A minibinder against a bacterial riboflavin biosynthesis protein

The starting design was a 75-residue minibinder of three helices, set against a bacterial riboflavin biosynthesis protein. Every structure and binding outcome described here was computed, not measured.

Target sequence: MKVYPAVADAGRALAGQALALGNFDGVHVGHQALFAEARRHGRAAAFTFNPHPGKVLQPELAPKLITLLPRKLELFEELGLDAAVVQPFSREYARTPPADFEAALFDALGVAHVVVGSDFTYGSARRGTAETLREAAARRGATVHVVPPVTVDGVVASSSRVREYILEGRVSAARRLLGRPFDLDGTVVTGAGRGRGIGFPTANVDTQNELRPAPGVYAIRVQLPGESKGTWHGGAANIGVKPTFGGTEVTIEAHLLDFTGDLYGKELRVQFLDRLRPEQRFGSVVELTGQIKRDVEAARAVIAREES

Starting binder sequence: QYDFPDFEAIRILKPFIKWLAKKFLGLDDINVDNWSNLVPYIDLFSEKFSDEELEALWDEFMKKYEKEQEEKKKQ

Modelled complex:
């Protein structure tokens, strides 16, 4: 998939093609419906922003990203898009008149089809709407396709709803809106990682992902670099909170069921398949060992269902 | 009296099982790197010891573990 850092870099490469517009955070099933509509009209591309406009315009209210840019672009390619335009977003760019945005799409890029959601706005003060965009397209012989929201089990798929579900620990509910398990990428580090005293090294996942599931124990799958893309290792992840100076730190510990080998320093992708239980405290080793056995059994059941 | 969050409890359990294996089975290098390898030892020691005996062994182990963790904080 070709990635263009701005409209100018794409030039006429997208002429006559279809372009889906949006932030596409999470690439949920509603976003996928926009891409599917774009692909009905030939070669399709996405137009998105980086950083997310909310982080620039309202940083105190900015949402935690579901998907960082590299993961978002990877999902675009997996969904059959041929290109992406990743427009840098700044306060200066936010002052773009609606007419200049329209010219960028229809005159500079020369796209024949534009695909948006019903709530799409553009240009300074959000004065551009799906209707004004449709009028601008008509003047150039292009078409705007407005795609309605997608509902799953009576719930409208939105980035906000996905975030809510993940933050509540409802990863299986979020999966229904995403069309795939929620995932994050990270590197295995060890919290106690030096030496072989009584402490045992664990697979702590250091991640740049902004969104983390609620504290608890989750059934997971892990993908490692250098293995075939169909290879996953089942396990569980403990999402916890530990004290630090002046606050707390969210911890992610991966515990694989059957994998043997050294995970330290490896990059991995963790998929969250189901929440097995809330975070718990233990005052008894008998209680602890009983719970670990139940967690292993539950994780295996979830993994087995995933493979069937 | 010990009161651990999930992540600390699981981290401590593995070396506890290795310590039991060394102490009672004479095994110095059992593989507990994944849960498939860990659970059979949990089952073995849960059959070998009563609940009260396991708690007492845990207390003995934890005194050693706490001492080592305090020394690591000084480094």
């Amino acid at each position: 998939m070709k990635v263009y850092p701005a409209v100018a870099d794409a030039g006429r490469a997208l002429a006559g093609q279809a372009l889906a517009l949006g932030n596409f955070d999470g690439v949920h099933v509603g976003h996928q419906a926009l891409f599917a509509e774009a692909r009905r009209h030939g070669r399709a591309a996405a137009f998105t922003f980086n950083p997310h406009p909310g982080k620039v315009l309202q940083p105190e209210l900015a949402p935690k990203l579901i998907t960082l840019l590299p993961r978002k672009l990877e999902l675009f390619e997996e969904l059959g898009l041929d290109a992406a335009v990743v427009q840098p977003f700044s306060r200066e760019y936010a002052r773009t008149p609606p007419a200049d945005f329209e010219a960028a799409l229809f005159d500079a890029l020369g796209v024949a089809h534009v695909v948006v959601g019903s709530d799409f706005t553009y240009g300074s003060a959000r004065r551009g709407t799906a209707e004004t965009l449709r009028e601008a397209a008509a003047r150039r012989g292009a078409t705007v396709h407005v795609v309605p929201p997608v509902t799953v089990d009576g719930v409208v798929a939105s980035s906000s709803r996905v975030r809510e579900y993940i933050l509540e620990g409802r990863v299986s509910a979020a999966r229904r809106l995403l069309g795939r398990p929620f995932d994050l990428d990270g590197t295995v580090v060890t919290g106690a990682g030096r030496g072989r005293g009584i402490g045992f090294p664990t697979a702590n996942v250091d991640t740049q992902n902004e969104l983390r599931p609620a504290p608890g124990v989750y059934a997971i799958r892990v993908q490692l670099p250098g293995e075939s893309k169909g290879t996953w290792h089942g396990g569980a992840a403990n999402i916890g909170v530990k004290p630090t100076f002046g606050g707390t730190e969210v911890t992610i510990e991966a515990h694989l069921l059957d994998f043997t080998g050294d995970l330290y320093g490896k990059e991995l992708r963790v998929q969250f398949l189901d929440r097995l239980r809330p975070e718990q405290r233990f005052g008894s080793v008998v209680e602890l060992t009983g719970q670990i056995k139940r967690d292993v059994e539950a994780a295996r059941a979830v993994i087995a269902r995933e493979e069937s | 009296q010990y009161d651990f969050p999930d992540f600390e409890a699981i981290r401590i359990l593995k070396p506890f099982i290795k310590w039991l294996a060394k102490k009672f089975l004479g095994l110095d290098d059992i593989n507990v790197d994944n849960w498939s390898n860990l659970v059979p030892y949990i089952d073995l020691f849960s059959e070998k010891f009563s609940d009260e005996e396991l708690e007492a062994l845990w207390d003995e182990f934890m005194k050693k573990y706490e001492k080592e963790q305090e020394e690591k904080k000084k480094q």

Residues numbered up to 75 in this account belong to the binder, and all higher numbers to the target. The binder's opening loop ran along target Q280 to F282, pairing backbone with backbone, while D3 and D6 formed salt bridges to R281 and R277, respectively. In the first helix, K14, P15 and K18 gathered around target F200. N34, W35 and S36, at the entry to the second helix, hydrogen-bonded to the target backbone from L256 to F259, and D43 paired with K293. The third helix rested against target V285, V286 and I198. Each step was compared with the parent, the best design up to that point.

1. D6E and P15Y were made together. Binder D6 had engaged target R277, Q280 and F282, and P15 had lain against I198, G199 and F200. For this pair of mutations, predicted binding was essentially unaffected, and the parent stayed. E6 kept the aspartate's partners but came near the like charge of D295. Y15 touched only F200, adding a hydrogen bond to its backbone. Gains and losses may have cancelled.

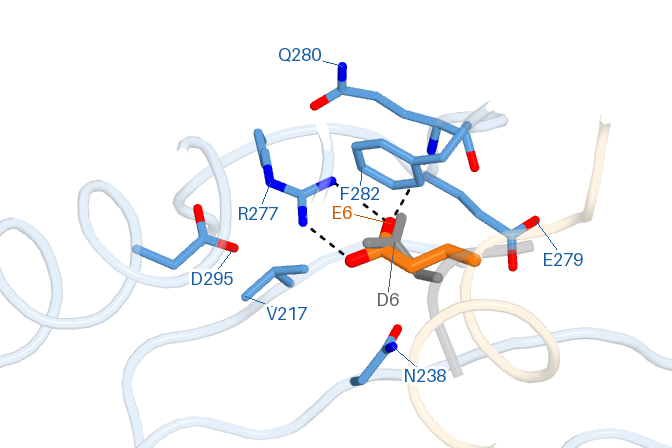
D6E, with the old side chain in gray, the new one in orange, and target residues including R277, Q280 and D295 in blue. Only one of the repeated predictions is pictured each time, with dashes for its possible hydrogen bonds; the description keeps to bonds found in a majority of the models.

2. D3A removed the opening-loop carboxylate that paired with target R281. According to the prediction, it made the binder no better or worse at holding the target, and it was not kept. The salt bridge vanished while the backbone hydrogen bond to R281 survived, suggesting that the charge pair contributed little.

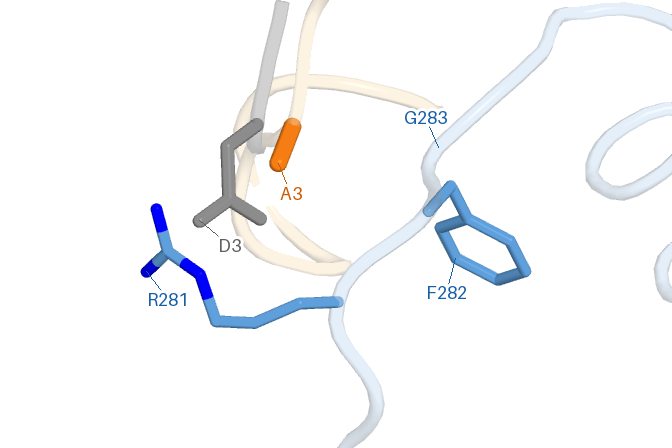
D3A beside target R281, F282 and G283.

3. D51G and Y65R altered the third helix, where D51 had met target V286 and Y65 had met I198. Once they were introduced, the modelled interaction persisted much as before, and the parent stood. Each new residue only grazed the old partner, so these contacts were probably peripheral.

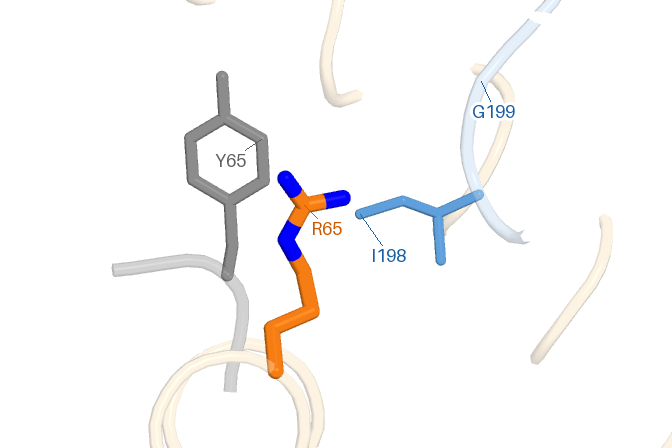
Y65R near target I198 and G199.

4. A9V and D51T replaced a first-helix alanine lying against target L288 and the aspartate beside V286. In the model, the pair rendered the binder far less sticky toward the target and was discarded. The binder could not be placed reliably, leaving no contacts to interpret. Valine may have crowded L288, and both new residues are beta-branched, which helices tend to disfavor. The earlier tolerance of glycine at position 51 cast some suspicion on A9V, but neither mutation was tested alone.

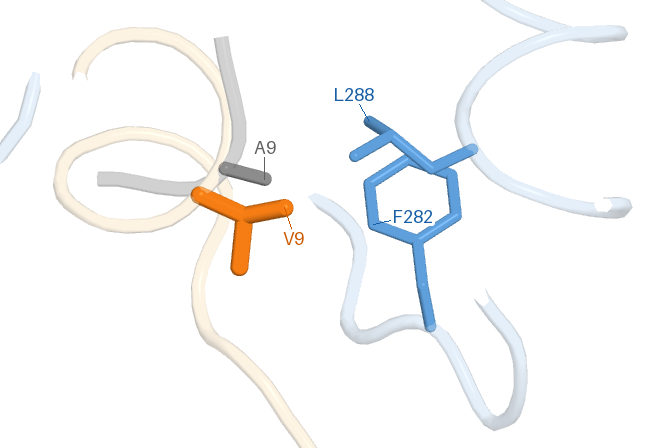
A9V with target F282 and L288.

5. D3P put a rigid ring in place of the aspartate paired with target R281. Swapping it in left an equally good binder by prediction, and the parent was retained. Like alanine, proline gave up the salt bridge and kept the backbone hydrogen bond, again implying that the charge was dispensable.

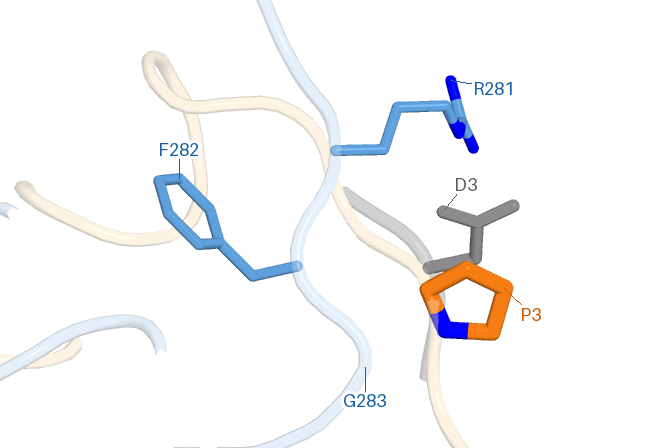
D3P alongside target R281, F282 and G283.

6. F7Q and N34E came together. In the first helix, F7 had leaned on target K242 and E253, while the loop residue N34 had touched L257 and bonded to the backbone of D258 and F259. With both mutations, the computed hold on the target was about the same, and neither was kept. Q7 hydrogen-bonded to N238 and T251, and E34 shifted to the backbone of L256. New polar contacts at one site may have offset losses at the other.

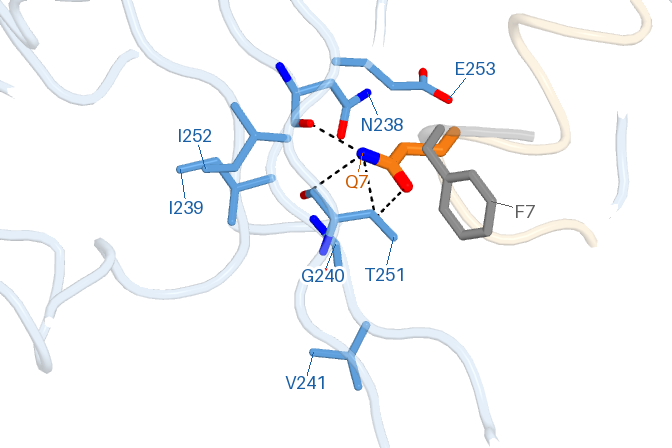
F7Q among target N238, V241, T251 and E253.

7. F7Y added a hydroxyl to the ring that lay against target K242 and E253. Predicted binding was unaffected in this case, and the parent remained. Y7 stayed with K242, lost E253 and found no hydrogen-bond partner on the target, so the hydroxyl apparently offered little.

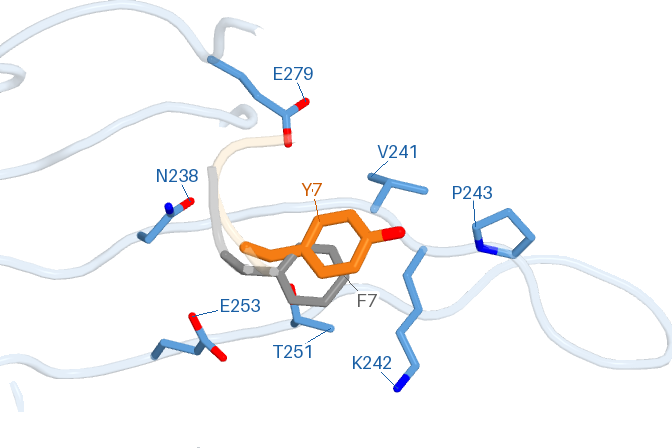
F7Y with target K242, P243 and E253.

8. F4L and F7W exchanged two phenylalanines. F4 had paired its backbone with target F282, and F7 had contacted K242 and E253. According to the prediction, the mutations made the binder better at holding the target, and both entered the new parent. L4 kept the backbone pairing and W7 rested against K242, while contacts elsewhere, including that of V39 with target V296, lapsed. The contacts did not explain the gain, and neither mutation could be credited alone.

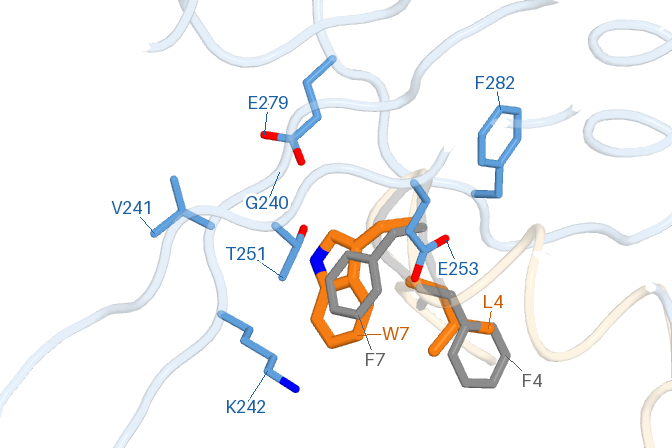
F7W and F4L with target residues including K242, E253 and F282.

9. L4A shortened the new leucine, whose main chain bonded to target F282. Once it was introduced, the modelled interaction weakened, so leucine stayed. A4 made the same backbone bond, which left the loss without a clear structural cause. A larger nonpolar side chain may have shielded that bond or steadied the loop.

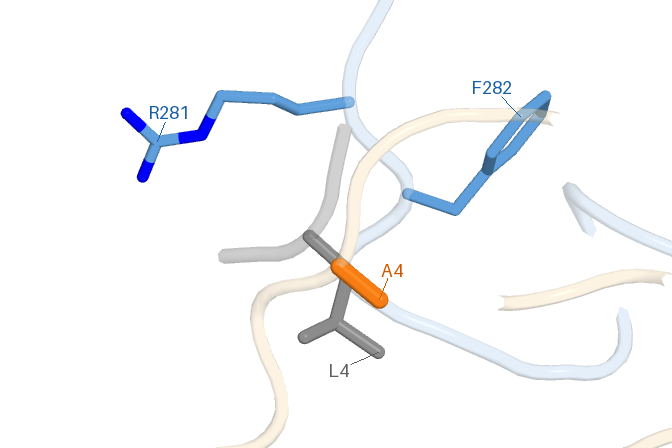
L4A beside target R281 and F282.

10. P5S replaced an opening-loop proline that only brushed target Q280 and R281. The mutation rendered the binder no more or less sticky in the model and was set aside. Serine also made only glancing contact, from E279 to F282, suggesting that the loop did not depend on the proline's rigidity.

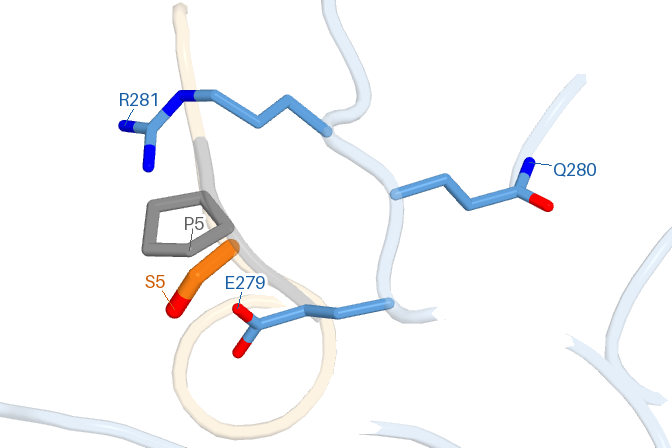
P5S near target E279, Q280 and R281.

11. L38V trimmed a second-helix residue that had no lasting contact with the target. Swapping in valine was predicted to leave an equally good binder, and the parent stood. V38 likewise stayed out of the interface, which probably accounted for the tolerance.

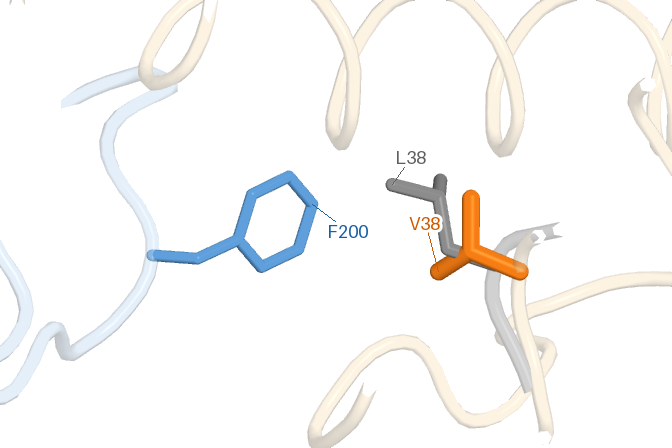
L38V with target F200.

12. W35L reduced a bulky residue at the start of the second helix. In the parent, W35 had lain against target H255, L257, I292 and V296 and bonded to the backbone from H255 to L257. With leucine, the predicted hold tightened, and the mutation was carried forward. L35 kept the backbone pairing with L256 and L257 and nestled against those residues, H255 and V296. Elsewhere, L4 gained contact with target F282, S284 and V285, W7 left K242, and D6 lost its backbone pairing with Q280. The smaller side chain seemed to let the binder's N-terminal segment settle differently.

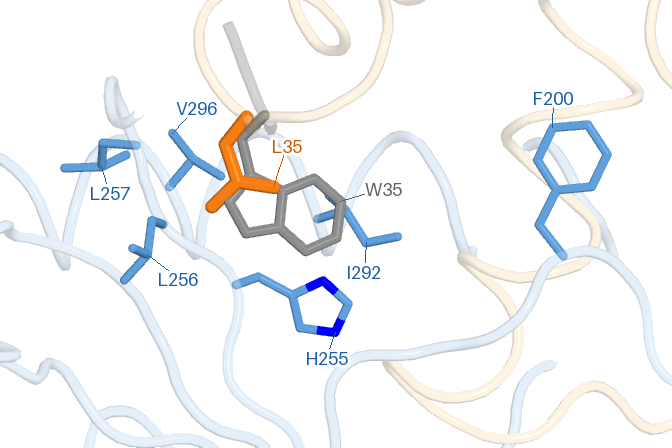
W35L among target H255, L256, L257, I292 and V296.

13. S36N changed the neighboring serine, which had hydrogen-bonded to target D258, R300 and the backbone of L257. As for computed binding, it was unaffected, and serine was retained. N36 kept the backbone pairing with L257 and the bond to R300 but lost D258. Another small polar residue could apparently do much of the same work.

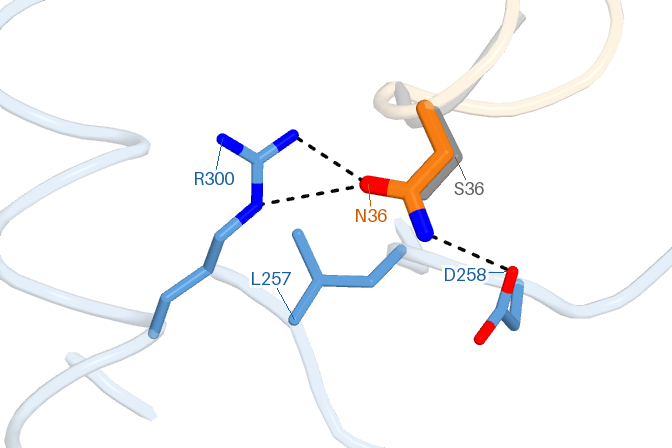
S36N with target L257, D258 and R300.

14. E8K reversed the charge of a first-helix residue that had scarcely reached target E253. According to the prediction, it made the binder better at holding the target, and it joined the parent. K8 lay along E253 and hydrogen-bonded to the backbone of V241, while the backbone of W7 gained a bond to target N238. No salt bridge appeared, but replacing a negative charge with a positive one near E253 plausibly helped, as did the new bonds.

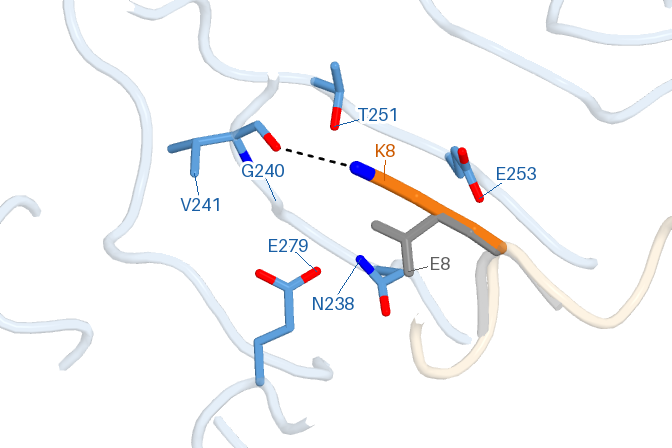
E8K near target N238, V241 and E253.

15. N34Q lengthened by one methylene the loop residue that touched target L257 and bonded to the backbone of D258 and F259. Once it was introduced, the predicted interaction weakened, and it was dropped. Q34 touched D258 without those hydrogen bonds, and S36 lost its bond to target R300. The shorter amide probably suited the spacing better. Glutamate had shed the same backbone bonds in step 6 without a net penalty, but in a different parent and alongside F7Q, which may have compensated.

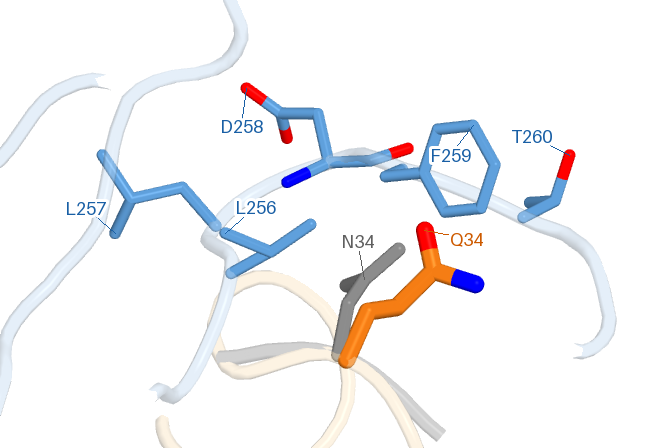
N34Q beside target L257, D258, F259 and T260.

16. K72M replaced a lysine near the end of the third helix, at the fringe of target I198. With methionine, the modelled hold was unchanged, and the parent stayed. M72 reached G197, a contact presumably too marginal to matter.

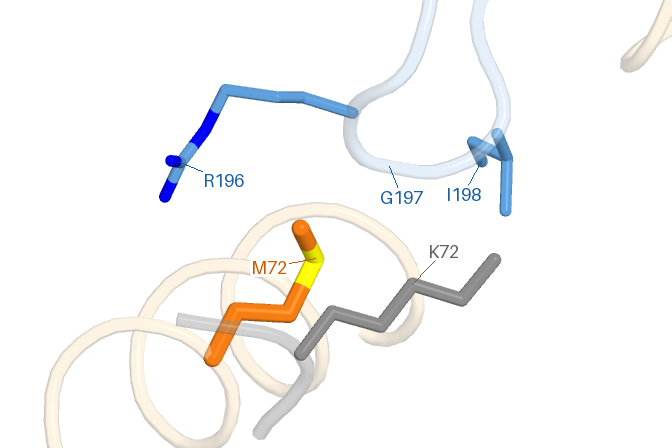
K72M with target R196, G197 and I198.

17. D3S substituted a small hydroxyl side chain for the aspartate that lay against target R281 and formed a salt bridge with it. Swapping it in left a binder expected to be equally good, and it was not adopted. S3 kept the backbone bond and replaced the salt bridge with a hydrogen bond. As with alanine and proline, the main-chain contact seemed sufficient.

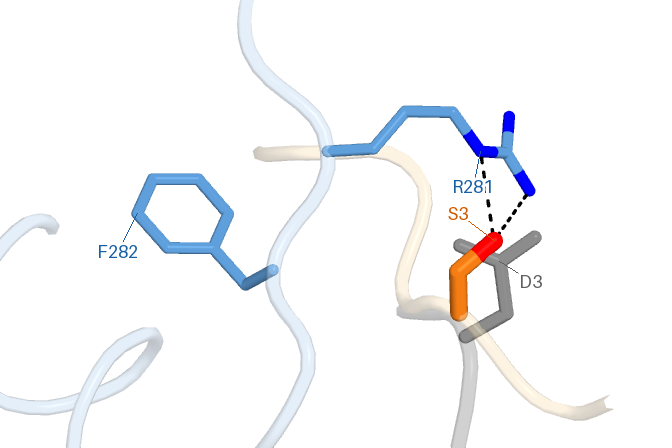
D3S beside target R281 and F282.

The best design was the parent established in step 14. It carried F4L, F7W, E8K and W35L and was predicted to bind far better than the starting design.

Final binder sequence: QYDLPDWKAIRILKPFIKWLAKKFLGLDDINVDNLSNLVPYIDLFSEKFSDEELEALWDEFMKKYEKEQEEKKKQ

Its interface was modelled with confidence. Binder W7 now sat among target V217, A236, N238, H255, I292, D295 and V296 and hydrogen-bonded to D295. W35 had originally covered much of that surface, which suggested that shrinking residue 35 had made room for the tryptophan from the first helix.

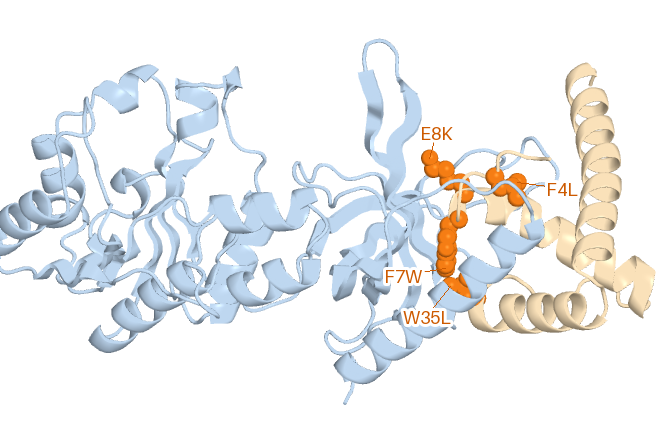
The whole final complex, with the target in pale blue, the binder in pale orange, and the side chains changed by F4L, F7W, E8K and W35L as orange spheres.

The predictions favored a binder that paired its backbone with target F282 and with L256 and L257, and filled the surface between them with nonpolar side chains. The preferred combination was leucine at binder position 4, tryptophan at 7 and the smaller leucine at 35. Lysine at 8 suited the neighborhood of target E253, asparagine at 34 fitted the backbone of D258 and F259, and either serine or asparagine served at 36. Contacts around target F200, V285, V286 and K293 were present in both the starting and final designs, although most were never probed. Binder positions 3, 5, 38 and 72 tolerated the substitutions tried. The predictions disfavored alanine at 4, an acidic residue at 8, glutamine at 34 and, most strongly, valine at 9 combined with threonine at 51.